Engineer: The target is the F-type H+-transporting ATPase subunit delta from Verrucomicrobiota, with this sequence: MKISRQARRKAKALFRLCLEGEVLDPERVRRVVGALIDQKPRGYLAILHRLRQLIAYRIAEKTLSIESAAPLPDEGRSLFAELEARYGPALEKRYSVRPELIGGIRIQRGSTVWDGSINRRLQTLATSLA

The starting antibody Fv is: VH: QVQLLESGAELARPGASVKLSCKASGYTSTGYWMQWVRQRPGQGLEWIGAIIPASGTTRYSQKFKGKATLTADTSSSTASMQLSSLASEDSAVYYCARDLSFNSYWGQGTSVTVSS VL: DIQMTQSPSSLSASLGGKVTITCKANQDLLPGLAWYQHKPGKGPRLLIYYVTNLESGISSRFSGSGSGRDYSFSISNLEPEDAATYYCLQLLGTTLTFGGGTKLEIK

Folding the sequences together gives this model.
């Protein structure tokens, strides 16, 4: 379904209201969405649809995941700390073991993927953090 | 608990500059807006601007562009506002605040007096 | 900056009465509007957020309503402590704007 320019602009403004500064606040999200649902302004369903997309994108942008071929000694805690120091804090951190990786580590932050189980850059990082 | 402690009263001459400070405690995120608001004697509240300490991102009311400069020092948890080219119209109480929409917290206010 | 027109600029009312204050914006604000109370010698106090919601610790004598560009704020069963200046604040823009204020006197 095509979302109107007006609905997109309103959703973007409401998304800013869901933030405290740069921080997405679940309580603000709940209260903003609740106000929209209770008052049902014209086109609010399209606005909600777009707002949900913006929130989902922001959450994904702030999610940091590490997958390794073999279990890391500390379940990736040191690597998470280093990545957050370098690239900023994450809303969610996920660690898993994926034996399909041929030695090494896959790191993902938002849409950025460092997938180089043999890749020199990723192997250097893994060695320096191991 | 969140606390905002503002610097002490200022007395300044016309044309001078002053720097007001607001020290935050009771929360850990530097990604929140720190807001600045003033009230001149006998006048209403005026929003001046805001800063995100972590990034240095600022927003200013059109009226206060060129008058106010917002900065922040995350290591000391302090936001600052410099007021330049002071005139008698700048005599006011200046507040810092965190979050103006819900669960707001306000400093005690800093009085600035500009007199010749 | 979003423009806000608050009216009236002042009013007087009797104890136990009810008053209503309005704000009009030059664009749709829903739900990004708040109401503040300000007394001499004290910092501003948030009363109502997101048009209709009472802040924690605020009496249910205060209420808010509105949508689009038009918003109202009411105080029922007026008490002496309600003498203050009241402001709407728009929260939706990239910059914020207070209304011009309404000074309430209690007879």
């Amino acid at each position: 379904m095509k979302i109107s320019r007006q609905a997109r602009r309103k959703a973007k403004a409401l998304f800013r209201l869901c933030l405290e500064g740069e921080v997405l606040d679940p309580e603000r999200v709940r209260r903003v969405v609740g106000a929209l649902i209770d008052q049902k302004p014209r086109g609010y369903l399209a606005i909600l649809h777009r707002l949900r997309q913006l929130i989902a994108y922001r959450i994904a942008e702030k999610t940091l995941s590490i997958e390794s071929a073999a279990p890391l000694p500390d379940e990736g805690r040191s690597l998470f700390a280093e990545l957050e120091a370098r690239y900023g804090p994450a809303l969610e951190k996920r660690y898993s073991v994926r034996p399909e990786l041929i030695g090494g580590i896959r790191i993902q932050r938002g849409s950025t993927v460092w997938d180089g189980s043999i890749n020199r850059r990723l192997q250097t990082l893994a060695t320096s953090l191991a | 608990q969140v606390q905002l402690l503002e610097s002490g009263a200022e007395l300044a001459r016309p044309g001078a500059s002053v720097k007001l400070s607001c020290k935050a405690s009771g929360y850990t995120s530097t990604g929140y807006w720190m807001q600045w608001v003033r009230q001149r004697p006998g006048q209403g509240l005026e929003w001046i601007g805001a800063i995100i300490p972590a990034s240095g991102t600022t927003r200013y009311s059109q009226k206060f562009k060129g008058k106010a400069t917002l900065t922040a020092d995350t290591s000391s948890s302090t936001a600052s506002m410099q007021l330049s080219s002071l005139a008698s119209e700048d005599s006011a109480v200046y507040y810092c605040a965190r979050d103006l929409s819900f669960n707001s917290y306000w400093g005690q206010g800093t009085s600035v007096t500009v007199s010749s | 900056d979003i423009q806000m027109t608050q009216s009236p600029s002042s009013l007087s009312a009797s104890l136990g009465g009810k008053v209503t204050i309005t704000c009009k914006a030059n664009q749709d604000l829903l739900p990004g509007l708040a109401w503040y109370q300000h007394k001499p010698g004290k910092g501003p106090r948030l009363l109502i957020y997101y048009v209709t919601n009472l802040e924690s610790g605020i009496s249910s004598r205060f209420s808010g309503s509105g949508s689009g560009r038009d918003y109202s704020f009411s105080i029922s069963n007026l008490e002496p402590e309600d003498a203050a200046t009241y402001y709407c604040l728009q929260l939706l823009g990239t910059t914020l704007t207070f209304g011009g204020g309404t000074k309430l006197e209690i007879k």

Analyst: Every structure and effect we discuss is a model's prediction, plausible but untested by experiment.

Engineer: Numbering each chain sequentially, what does leucine in place of heavy Ile52 do?

Analyst: It is predicted to impair binding severely. Ile52, in CDR-H2, rests against the target's loop residues Gly21 and Glu22, whereas the leucine variant has no reliable pose. The two are isomers, so shape probably matters here.

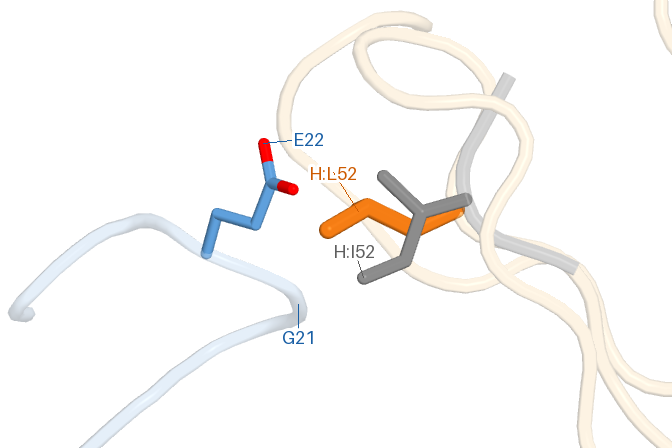
Leucine (orange) in place of heavy Ile52 (gray), overlaid on the earlier pose beside target Gly21 and Glu22 (blue). Each close-up shows one of several predicted models, with close polar atoms joined by dashes; some don't hold up in repeat predictions, and the text doesn't count them.

Engineer: And histidine in place of heavy Trp33?

Analyst: The calculation strongly disfavors it. Trp33, in CDR-H1, lies against target Gly21, and with histidine the complex cannot be modelled confidently. Glycine leaves the backbone exposed, which a broad indole may cover better than a smaller, more polar ring.

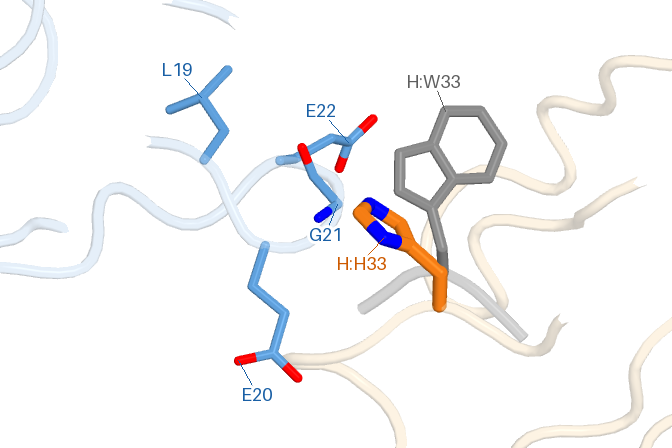
Histidine in place of heavy Trp33, overlaid on the earlier pose near target Glu20, Gly21 and Glu22.

Engineer: What about proline in place of light Leu91?

Analyst: That is predicted to be deleterious. Leu91 only grazes target Leu17, so lost contact explains little. No dependable pose emerges, perhaps because proline restricts the backbone of CDR-L3.

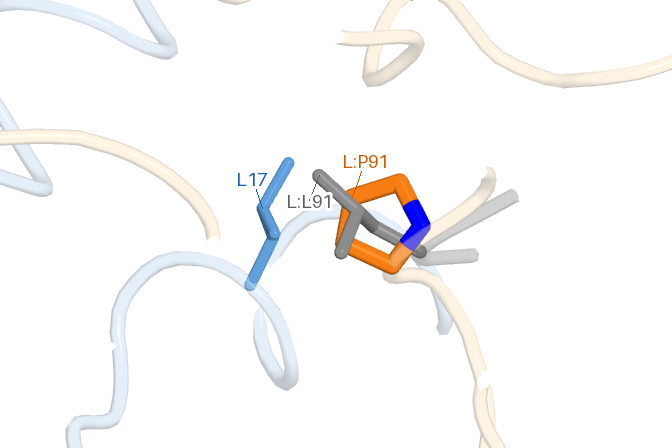
Proline in place of light Leu91, with target Leu17.

Engineer: The next round puts arginine in place of light Asn53.

Analyst: This is predicted to boost binding, and it becomes the reference, the design to beat. Asn53, in CDR-L2, has no consistent partner. Arginine forms a salt bridge with target Asp38, hydrogen-bonds to the backbone of target Gly34 and leans on target Ala35. Its length and charge seem to reach surface that asparagine cannot use.

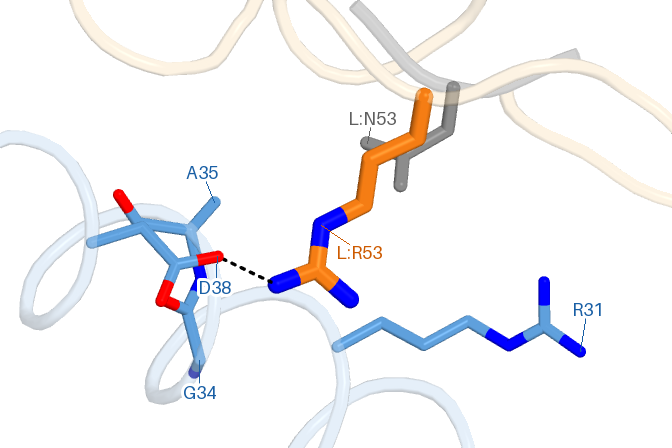
Arginine in place of light Asn53, with target Gly34, Ala35 and Asp38.

Engineer: How does valine in place of light Leu92 compare?

Analyst: It is computed to be unfavorable. Leu92, in CDR-L3, sits against target Ala13, while the shorter valine only brushes target Ala13 and Arg16. Light Thr94 also loses contact with that arginine. Heavy Trp33 gains a backbone hydrogen bond to target Glu20, apparently too little to compensate.

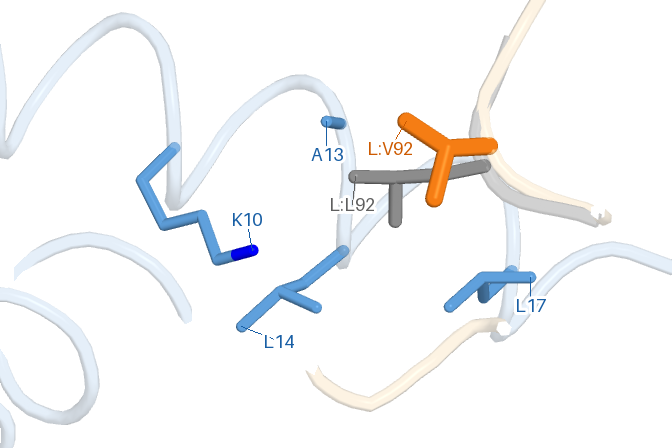
Valine in place of light Leu92, with target Lys10, Ala13, Leu14 and Leu17.

Engineer: Suppose we put valine in place of light Tyr50.

Analyst: The substitution is predicted to diminish binding. The CDR-L2 tyrosine spans Arg31, Val32 and Ala35 on a target helix, and valine keeps only Ala35. Light Pro31 picks up target Leu36, but light Thr94 leaves target Arg16. Valine is probably too small to cover this patch.

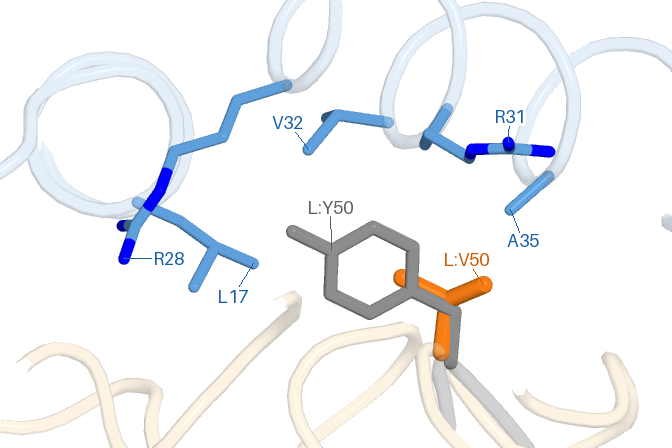
Valine in place of light Tyr50, with target Arg31, Val32 and Ala35.

Engineer: Next door, what about tyrosine in place of light Val51?

Analyst: It is predicted to be highly deleterious. Val51 makes only glancing contact with target Gln39, and the tyrosine variant cannot be placed with confidence. A bulky ring might disturb CDR-L2 itself, though the contacts do not establish that.

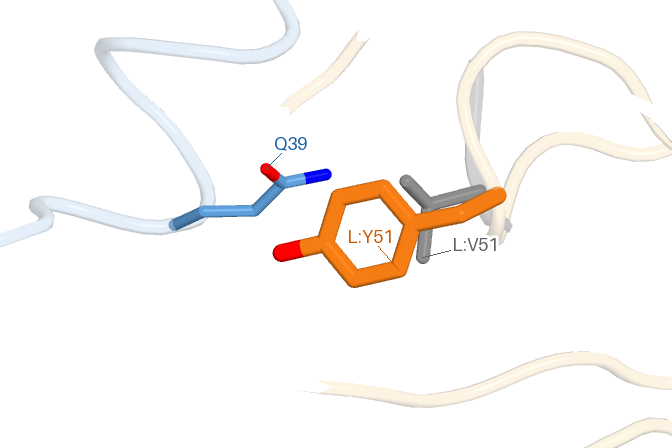
Tyrosine in place of light Val51, with target Gln39.

Engineer: And tyrosine in place of heavy Phe102?

Analyst: The calculation disfavors it. Either ring at this CDR-H3 position lies against target Glu27, Arg28 and Arg31. The added hydroxyl finds no new partner, but the contacts leave the decline unexplained.

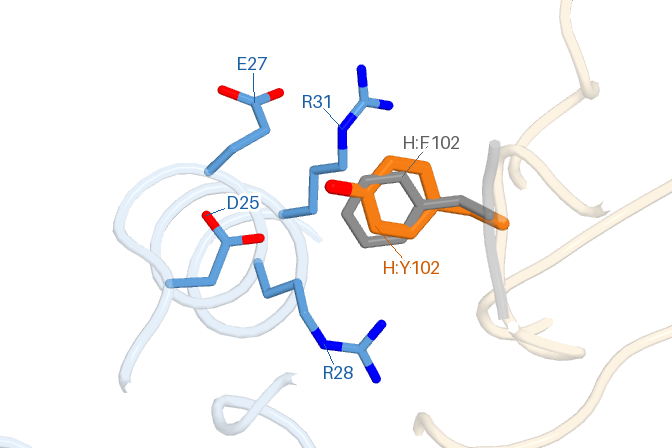
Tyrosine in place of heavy Phe102, with target Glu27, Arg28 and Arg31.

Engineer: What happens with histidine in place of light Arg53?

Analyst: It is predicted to impair binding, so arginine stays. Histidine still touches target Ala35 but loses the salt bridge to target Asp38 and the hydrogen bond to target Gly34. Being shorter and mostly uncharged, it probably lacks what asparagine also lacks.

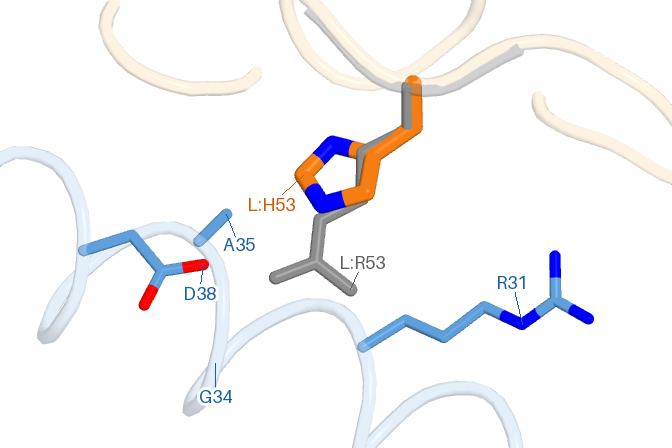
Histidine in place of light Arg53, with target Gly34, Ala35 and Asp38.

Engineer: Now take arginine in place of heavy Gly31.

Analyst: This is computed to be favorable and joins light Arg53 in the reference. The CDR-H1 glycine offers only a backbone-to-backbone hydrogen bond with target Glu22. Arginine preserves it, adds a salt bridge to the same glutamate, and nestles against target Glu22 and Val23. These gains seem to outweigh the like charge of nearby target Lys62.

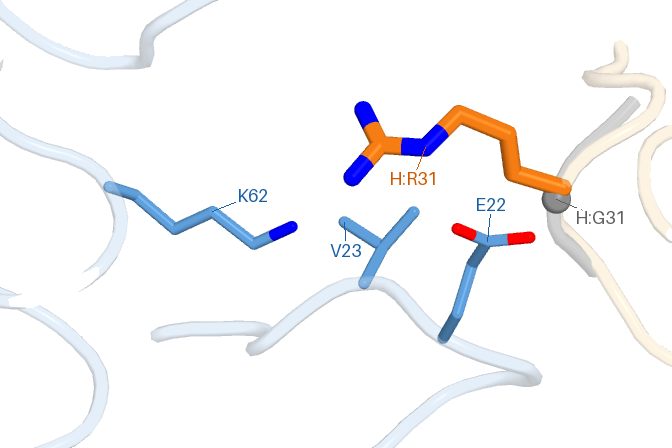
Arginine in place of heavy Gly31, with target Glu22, Val23 and Lys62.

Engineer: How about aspartate in place of light Gly32?

Analyst: It is computed to be very unfavorable. Gly32, in CDR-L1, just skims target Leu17, and aspartate yields no trustworthy pose. There may be little room for a side chain, especially a charged one beside a hydrophobic residue.

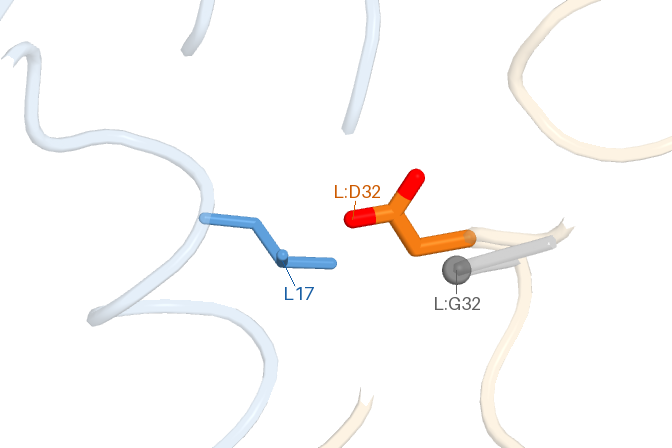
Aspartate in place of light Gly32, with target Leu17.

Engineer: What does glutamate in place of heavy Phe102 do?

Analyst: It is predicted to improve binding, and the reference adopts it. Glutamate gives up the ring's contact with target Glu27, stays against target Arg28 and forms a salt bridge with target Arg31. Light Tyr49 loses its hydrogen bond to that arginine, while heavy Asp99 gains contact with target Glu20, and light Leu92 with target Lys10. An acid appears to suit these arginines better than either aromatic ring.

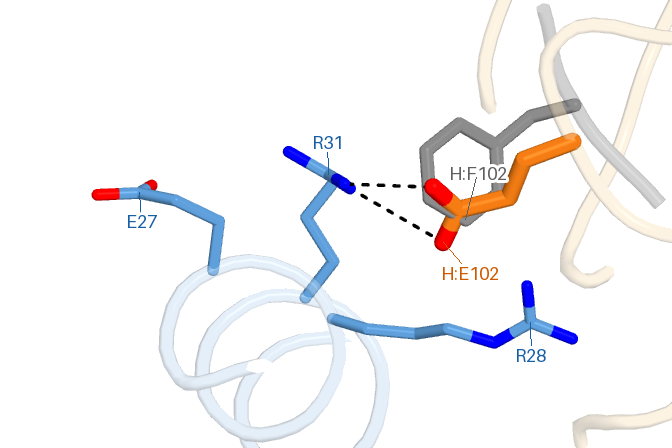
Glutamate in place of heavy Phe102, with target Glu27, Arg28 and Arg31.

Engineer: And phenylalanine in place of light Leu92?

Analyst: That is disfavored by the calculation. Like leucine, it contacts target Lys10 and Ala13 and keeps a backbone hydrogen bond to target Arg16. Elsewhere, heavy Arg31 comes near target Arg58, while heavy Arg59 moves away from target Arg16, trading one possible repulsion for another. The contacts give no clear cause, but leucine outranks both a smaller and a larger residue.

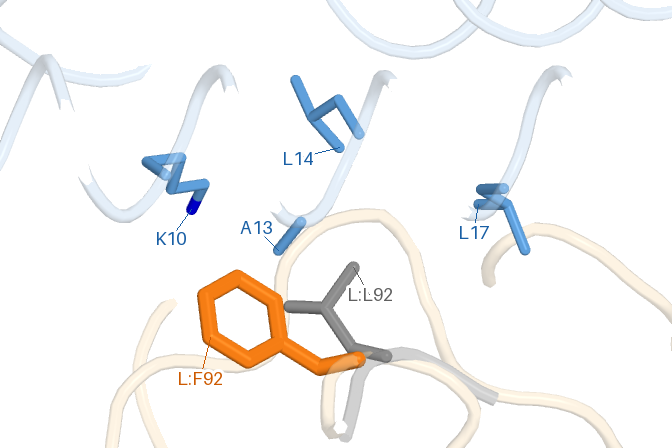
Phenylalanine in place of light Leu92, with target Lys10, Ala13, Leu14 and Leu17.

Engineer: What of isoleucine in place of heavy Glu102?

Analyst: It is predicted to diminish binding sharply. Isoleucine touches target Arg31 but cannot form the salt bridge, and contact with target Arg28 disappears. Light Tyr49 regains its hydrogen bond to target Arg31, while light Leu92 loses target Lys10. This supports the inference that negative charge serves better here than hydrophobic bulk.

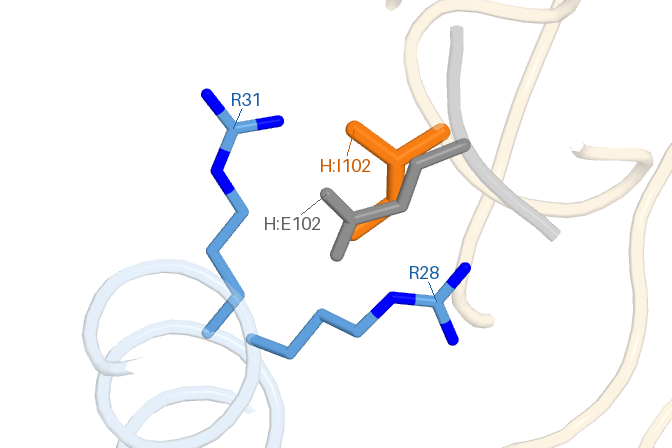
Isoleucine in place of heavy Glu102, with target Arg28 and Arg31.

Engineer: And threonine in place of heavy Ile52?

Analyst: The substitution is predicted to be strongly deleterious. Threonine keeps target Glu22 but lets go of target Gly21. Heavy Arg31 loses its backbone hydrogen bond to target Glu22, heavy Tyr32 its contact with target Val23, and heavy Asp99 its packing against target Glu20. In return, heavy Trp33 hydrogen-bonds to the backbone of target Gly21, and light Pro31 reaches target Leu36. Taken with the leucine result, this suggests that the target loop needs both isoleucine's shape and its nonpolar bulk.

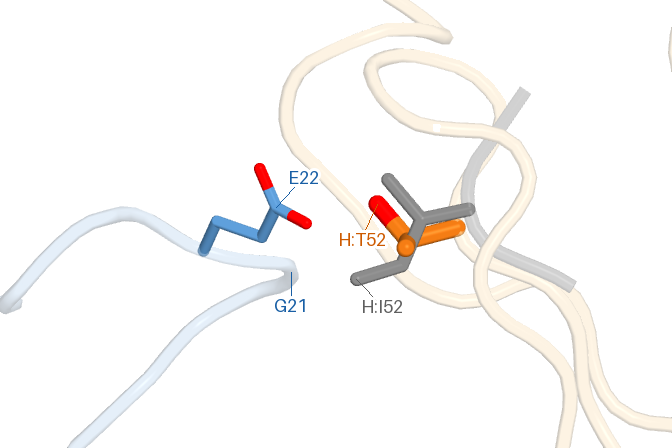
Threonine in place of heavy Ile52, with target Gly21 and Glu22.

Engineer: Which design comes out best overall?

Analyst: The one combining light Arg53, heavy Arg31 and heavy Glu102. It is predicted to bind far better than the start, with moderate confidence in the interface. Its sequence is: VH: QVQLLESGAELARPGASVKLSCKASGYTSTRYWMQWVRQRPGQGLEWIGAIIPASGTTRYSQKFKGKATLTADTSSSTASMQLSSLASEDSAVYYCARDLSENSYWGQGTSVTVSS VL: DIQMTQSPSSLSASLGGKVTITCKANQDLLPGLAWYQHKPGKGPRLLIYYVTRLESGISSRFSGSGSGRDYSFSISNLEPEDAATYYCLQLLGTTLTFGGGTKLEIK

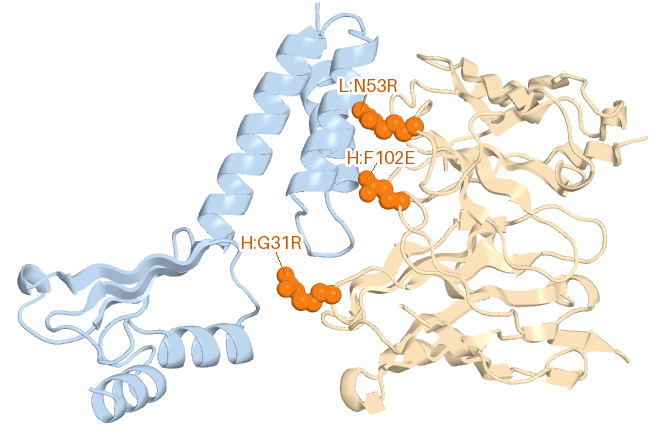
The final complex, with the target pale blue, the binder pale orange and the substituted side chains as orange spheres.

Engineer: So what does this target want from a binder?

Analyst: The predictions favor complementary charges around closely fitted nonpolar contacts. At the target loop from Glu20 to Val23, they favor arginine at heavy 31, with heavy Trp33 and Ile52 kept for packing. Target Arg28 and Arg31 suit acids, supplied by heavy Asp99 and Glu102, while light Asp28 pairs with target Lys10.

On the target helices, the calculation prefers a large ring at light 50 and a mid-sized leucine at light 92, with light Pro31 against target Leu14, Leu17 and Ala35. Arginine is favored at light 53, although its salt bridge to target Asp38 is not evident in the final model, so that explanation is less secure.

The predictions argue against shrinking or reshaping the packing residues and against uncharged side chains at heavy 102. They also discourage proline at light 91, bulk at light 51 and an acid at light 32, even though those positions make little contact with the target.